Q: The target is a gamma-glutamylcyclotransferase family protein from the PVC group: MTQRLFVYGTLKRGLSRHAALAGQRFLGPGRTQPHYRLYVVADFPGLVRVADGAGRSIRGEVWEVSEACLRRLDEIEGVADALFYRAPVELTPPFDDRPVLAYLYAAPVRRLREFPGDEWPYRSSHPAD
The starting design is a 63-residue minibinder: FAEYLRRLFARMSVREFTRTARRALDYLAEHEDEELSEEERELYEVVQEQFRRLREEEGKFAQ

Structure prediction before any mutation:
């Protein structure tokens, strides 16, 4: 049994924690609907859902992951202590036809800086934009 | 005060620290209309230092 997971931080291919997805299936690049914001927690990001009209579209990757992988990730993300929580995320096509989960930041963002780009860790818009 | 916090956090398990950090972040967020005191800024900075350490040493907080 598998689930789809949207990753937007250091789990992405080529980044520092990607090894935690070893053996899982990459489905493709993805983008959120414009209902989210990305914050700098420390040297890692946190994604939050915000009110309609207040958000941005965040780029990441969609993976097919086992339930065992999700249990390991829940531990890594501090879900038991409410640092992050796992919940559905609204994505654009082609990943809008089935549920996709993401780890959303559960703590307040008031004291955090918003990440200036739309894809961690790239702090500016893509060159062609 | 920062040195005290660093020593305190260094003795905590990952679970103990994550719970404590969540409480600290909630506390710091409650000061909507005021700047943080020097001690509150130090608390925030040392929490962030420990997040970075746990990522590097324990592989936590990935997304």
Where do they meet?

A: The binder's helix 2 lies against target Asp81 to Leu83 and Ala106 to Pro108, and the following loop meets Arg110 and Arg111. Helix 3 covers target Val41 to Phe44, while the tail reaches Tyr8 to Leu11, Arg17 and Glu77. Every structure and binding outcome here is computed, not measured.

Q: Does R15W/D26F/Q63L reduce binding?

A: Yes, sharply, by prediction. The binder gives up Arg15's salt bridge to target Asp81, Asp26's contact with Pro108 and Gln63's side-chain hydrogen bond to Glu77. No reliable complex emerges, and the mutations' effects cannot be separated.

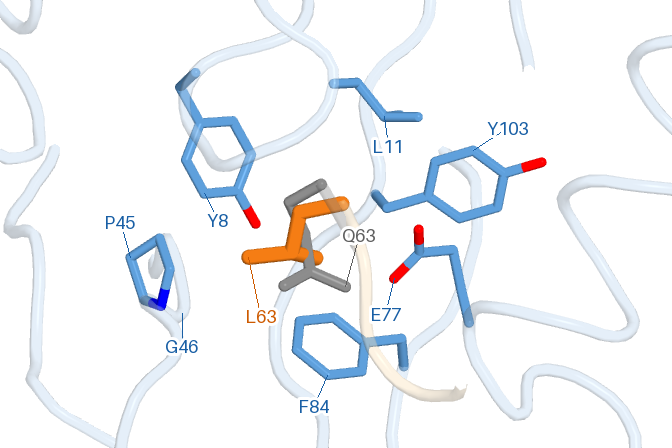
Q63L near target Tyr8, Glu77 and Phe84, with the old side chain gray, the new one orange and target residues blue. Throughout, dashed lines are the polar contacts of just the one model drawn; the text counts only contacts that most of the models share.

Q: What verdict would you give E34L?

A: Very unfavourable; predicted binding plunges. Binder loop residue Glu34 only grazes target Arg111, so direct contacts do not explain why placement becomes uncertain.

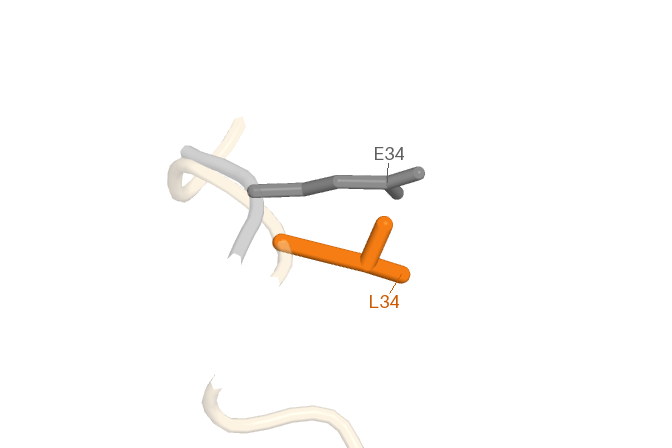
E34L, with no target residue close enough to draw.

Q: Rate R15K/D33I/G59T.

A: Most likely very harmful, with no dependable pose. Binder Lys15 keeps the charge that pairs with target Asp81 but has less reach. Loop residues Asp33 and Gly59 hardly meet the target, and the cause stays unresolved.

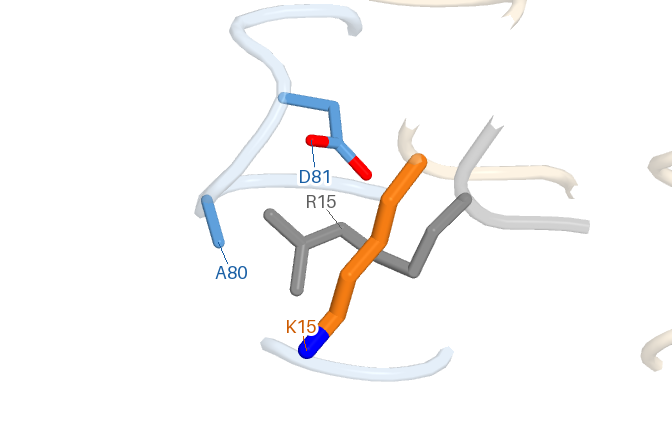
R15K near target Ala80 and Asp81.

Q: How does L25V/H31D/L36Y compare with the starting design?

A: It probably underperforms badly. Originally, binder Leu25 on helix 2 skims target Pro108, while in the loop His31's backbone and Leu36's side chain hold Arg111. The variant's position is too uncertain to show what goes amiss.

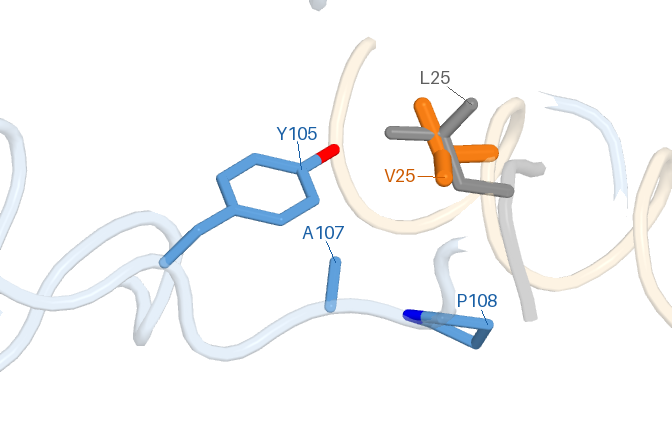
L25V near target Tyr105, Ala107 and Pro108.

Q: Is binding increased, decreased or unchanged by Q63N?

A: Increased, by prediction, making this the current lead. The binder's last residue keeps its backbone bonds to target Tyr8, Gly9 and Glu77. It trades a side-chain hydrogen bond with Glu77 for one to Pro45's backbone, suggesting that the shorter amide fits this pocket better.

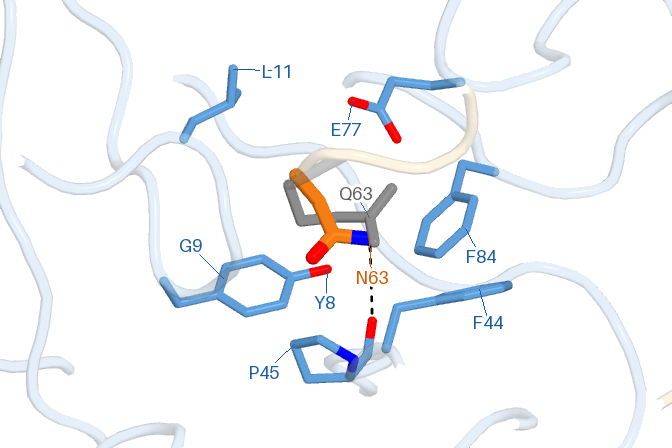
Q63N among target Tyr8, Gly9, Pro45 and Glu77.

Q: What is the net effect of R19Q/K60M/N63P?

A: A predicted loss. Binder Gln19 on helix 2 hydrogen-bonds to target Asp81, and Met60 rests on Ile76 as lysine did. Pro63 loses the bonds to Pro45 and Glu77, and neighbouring Ala62 loses those to Thr10. Proline's rigid ring may distort the tail, though it is not tested alone.

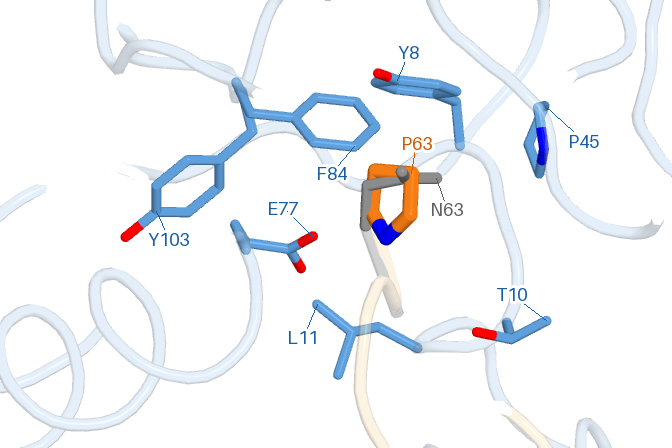
N63P among target Tyr8, Thr10, Pro45 and Glu77.

Q: Does Q48W weaken binding?

A: Yes, greatly, in the prediction. Binder Gln48 on helix 3 lies against target Ala42. The bulky indole may crowd that loop, but there is no trustworthy pose to confirm it.

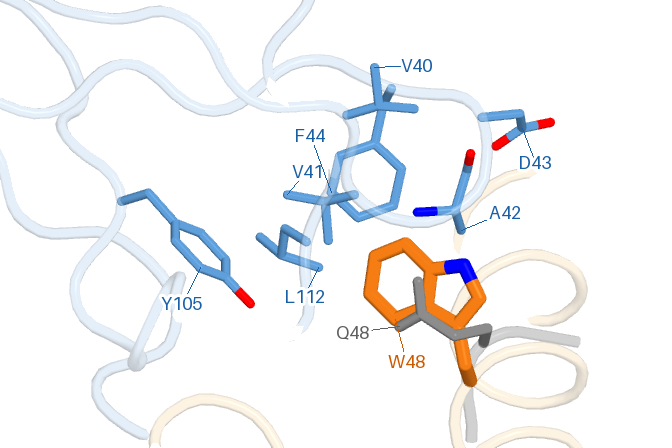
Q48W laid onto the earlier design's pose, near target Val41, Ala42 and Leu112.

Q: Your verdict on R55H?

A: Very favourable; predicted binding rises greatly, and this becomes the current lead. On helix 3, binder Arg55 pairs with target Asp43 and bonds to Ser16, but sits near the like-charged Arg17. Histidine gives up both links and nestles against Thr10, Asp43 and Phe44, plausibly fitting better with less repulsion. Binder Glu32 and Asp33 also gain salt bridges to target Arg110 and Arg111.

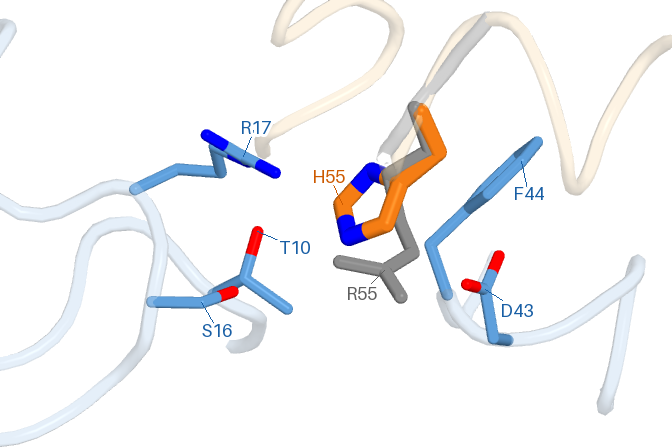
R55H among target Thr10, Arg17, Asp43 and Phe44.

Q: How would you rate E30Q?

A: Neutral, most likely, so it is not kept. Either side chain at this spot on the binder's helix 2 only brushes target Arg110, so the charge seems unimportant.

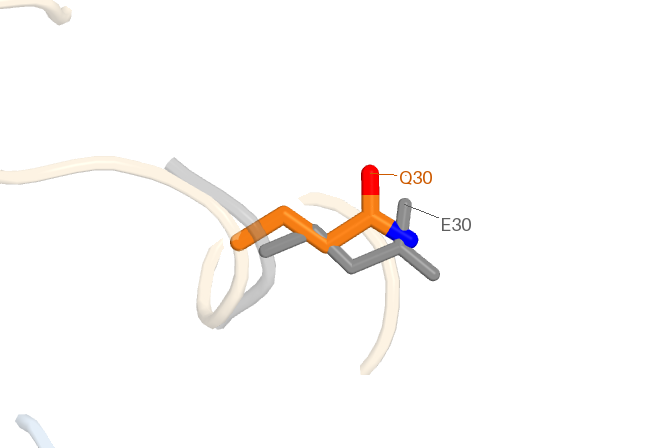
E30Q, with no target residue within drawing range.

Q: Evaluate R15Q/R52Q/G59L against the current lead.

A: It probably falls far short, with no convincing placement. The binder loses the Arg15 charge facing target Asp81 and the Arg52 side chain covering Ala42 and Asp43, while its tail loses a flexible glycine. Any of these could matter.

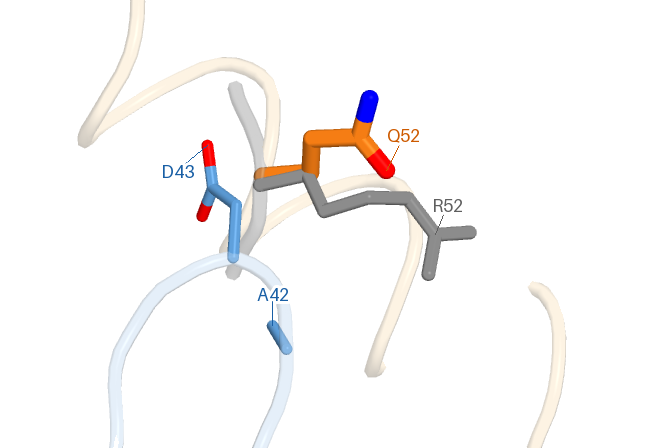
R52Q laid onto the earlier design's pose, near target Ala42 and Asp43.

Q: Classify the effect of T18K/H55N/F61Y.

A: Predicted binding is greatly decreased. In the current lead, binder Thr18 on helix 2, His55 and the tail's Phe61 pack around target Phe44 and Leu83. Added charge or polarity may suit that greasy patch poorly, but the variant's pose is unreliable.

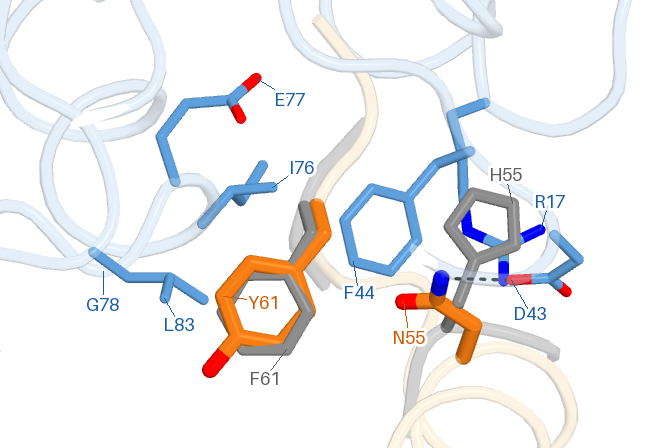
F61Y and H55N near target Asp43, Phe44, Glu77 and Leu83.

Q: What is the net result of R22Y?

A: A large predicted loss. From helix 2, binder Arg22 hydrogen-bonds to the backbones of target Ala82 and Ala106. Tyrosine lies on Ala107 and Pro108 but makes neither bond, which likely matters. Binder Arg19 also loses its hold on Asp81.

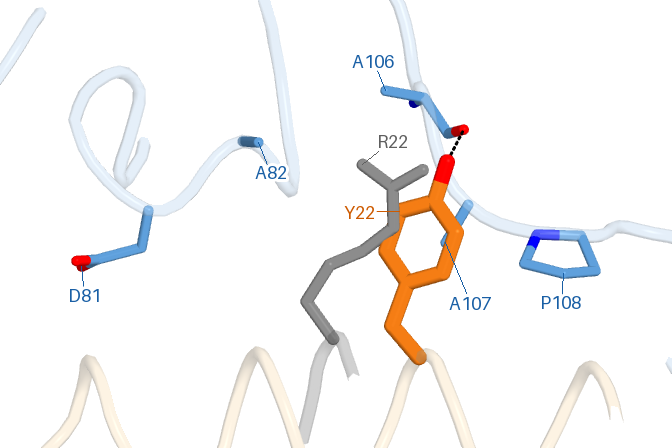
R22Y near target Ala82, Ala106, Ala107 and Pro108.

Q: Does H31K/E56R/K60Q reduce binding?

A: No, it is predicted to increase it, and all three mutations enter the current lead. On helix 3, binder Arg56 turns repulsion from target Asp43 into a salt bridge. Lys31's backbone bonds to Arg110 as well as Arg111, while Gln60 stays peripheral. The charge reversal is a plausible contributor, but no variant isolates it.

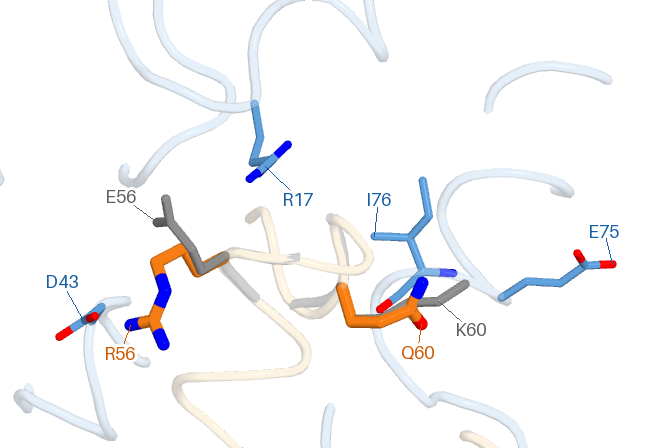
E56R and K60Q near target Arg17, Asp43, Glu75 and Ile76.

Q: What is the verdict on Q48W in this background?

A: Unfavourable; predicted binding goes down. Binder Trp48 packs against target Val41 and Leu112, replacing glutamine's bond to the Val41 backbone. Binder Arg22 loses its bond to Ala106 and Leu36 leaves Arg111, suggesting that the bulk unsettles other contacts.

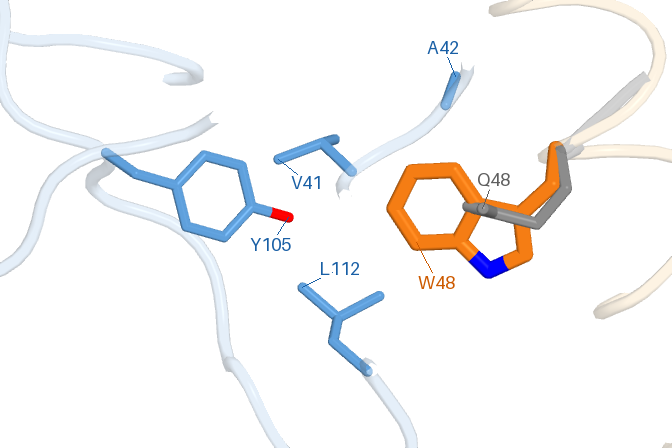
Q48W near target Val41, Ala42 and Leu112.

Q: Rate L25K/E32R/R52Y.

A: Very harmful, most likely, and no clear pose is found. Binder Arg32 puts a positive charge where glutamate paired with target Arg110. Yet the charge added near Pro108 at position 25, or the one removed near Asp43 at 52, could also contribute.

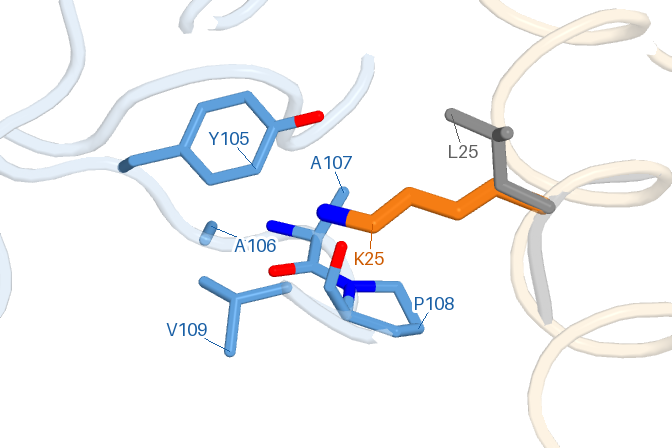
L25K laid onto the earlier design's pose, near target Tyr105, Ala107 and Pro108.

Q: How does R22L compare with the current lead?

A: It probably underperforms. Binder Leu22 touches target Leu83 and Ala107, but cannot hydrogen-bond to the Ala82 and Ala106 backbones. As with tyrosine, packing seems a poor substitute for those bonds.

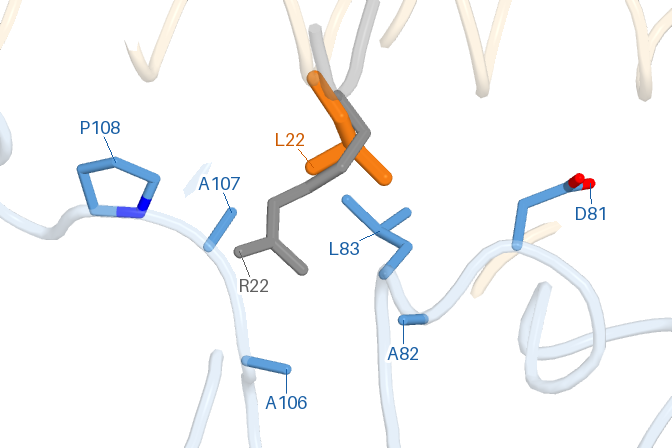
R22L near target Ala82, Leu83, Ala106 and Ala107.

Q: How would you classify binding with R15Q/L28F/A62L?

A: Decreased, by prediction. Binder Phe28 on helix 2 keeps the backbone bond to target Arg111, and Leu62 keeps the tail's bonds while adding contact with Ile76. Gln15 loses the Asp81 salt bridge, a possible cause, although binder Arg19 regains one and Leu36 also slips off Arg111.

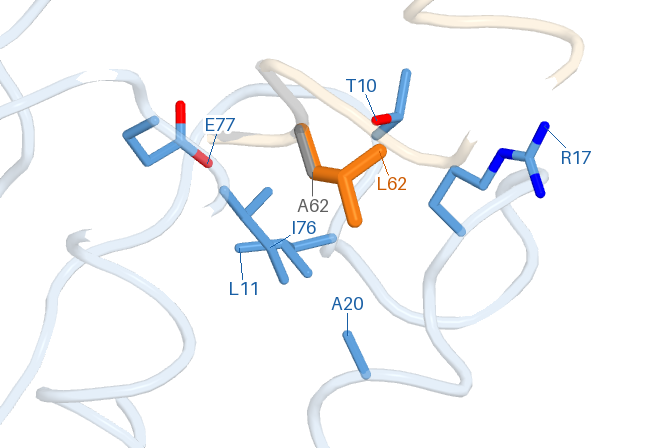
A62L among target Thr10, Leu11, Arg17 and Ile76.

Q: What net effect does R19S have?

A: None is predicted, so the current lead stays. Binder Arg19 touches target Asp81 without a salt bridge here, and serine preserves the contact.

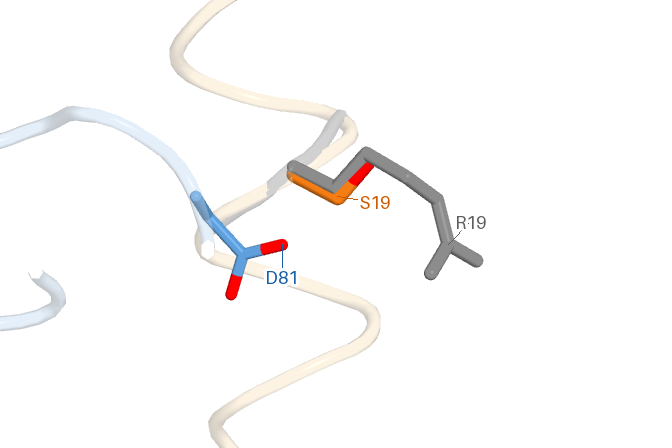
R19S beside target Asp81.

Q: Does Q48S reduce binding?

A: No, predicted binding holds, and the current lead is unchanged. Binder Ser48 drops the bond to target Val41 and scarcely reaches Ala42. That bond looks dispensable, pointing to bulk as tryptophan's problem.

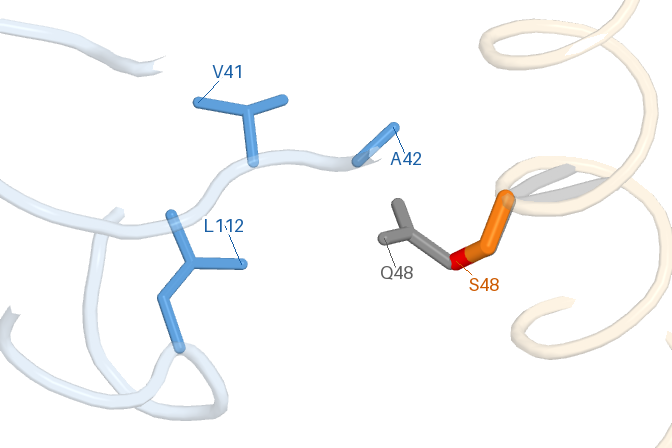
Q48S near target Val41, Ala42 and Leu112.

Q: Which design is best overall?

A: The one carrying H31K/R55H/E56R/K60Q/Q63N, predicted to bind far better than the start, with a confidently modelled interface: FAEYLRRLFARMSVREFTRTARRALDYLAEKEDEELSEEERELYEVVQEQFRRLHREEGQFAN

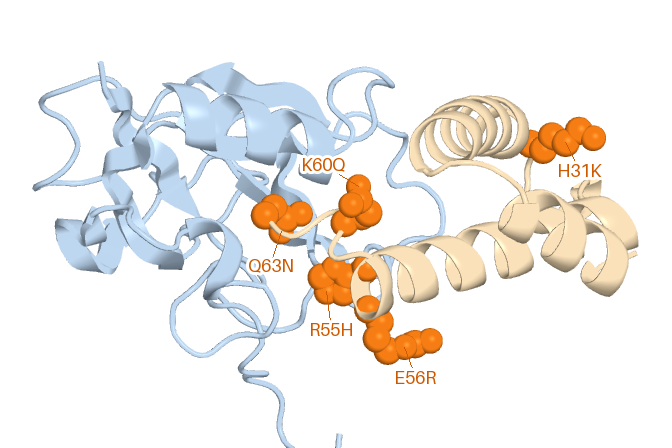
The final complex, with the target pale blue, the binder pale orange and side chains that differ from the start as orange spheres.

Q: What does this target want from a binder?

A: The predictions favour a tail that hydrogen-bonds along target Tyr8 to Leu11 and ends in a short amide, Asn63, reaching Pro45. They favour histidine over arginine at binder position 55, near target Arg17, and Arg22 to bond with the Ala82 and Ala106 backbones.

The best model also matches charges: binder Arg15 with target Asp81, Arg56 with Asp43, and Glu32 and Asp33 with Arg110 and Arg111. Binder Phe51 and Phe61 cover the hydrophobic target residues Phe44 and Leu83. None of these is tested alone, so their individual worth is less certain.

Binder positions 19, 30 and 48 tolerate the polar replacements tried. The predictions argue against tryptophan at 48, tyrosine or leucine at 22, and leucine at 34, even though that position hardly contacts the target.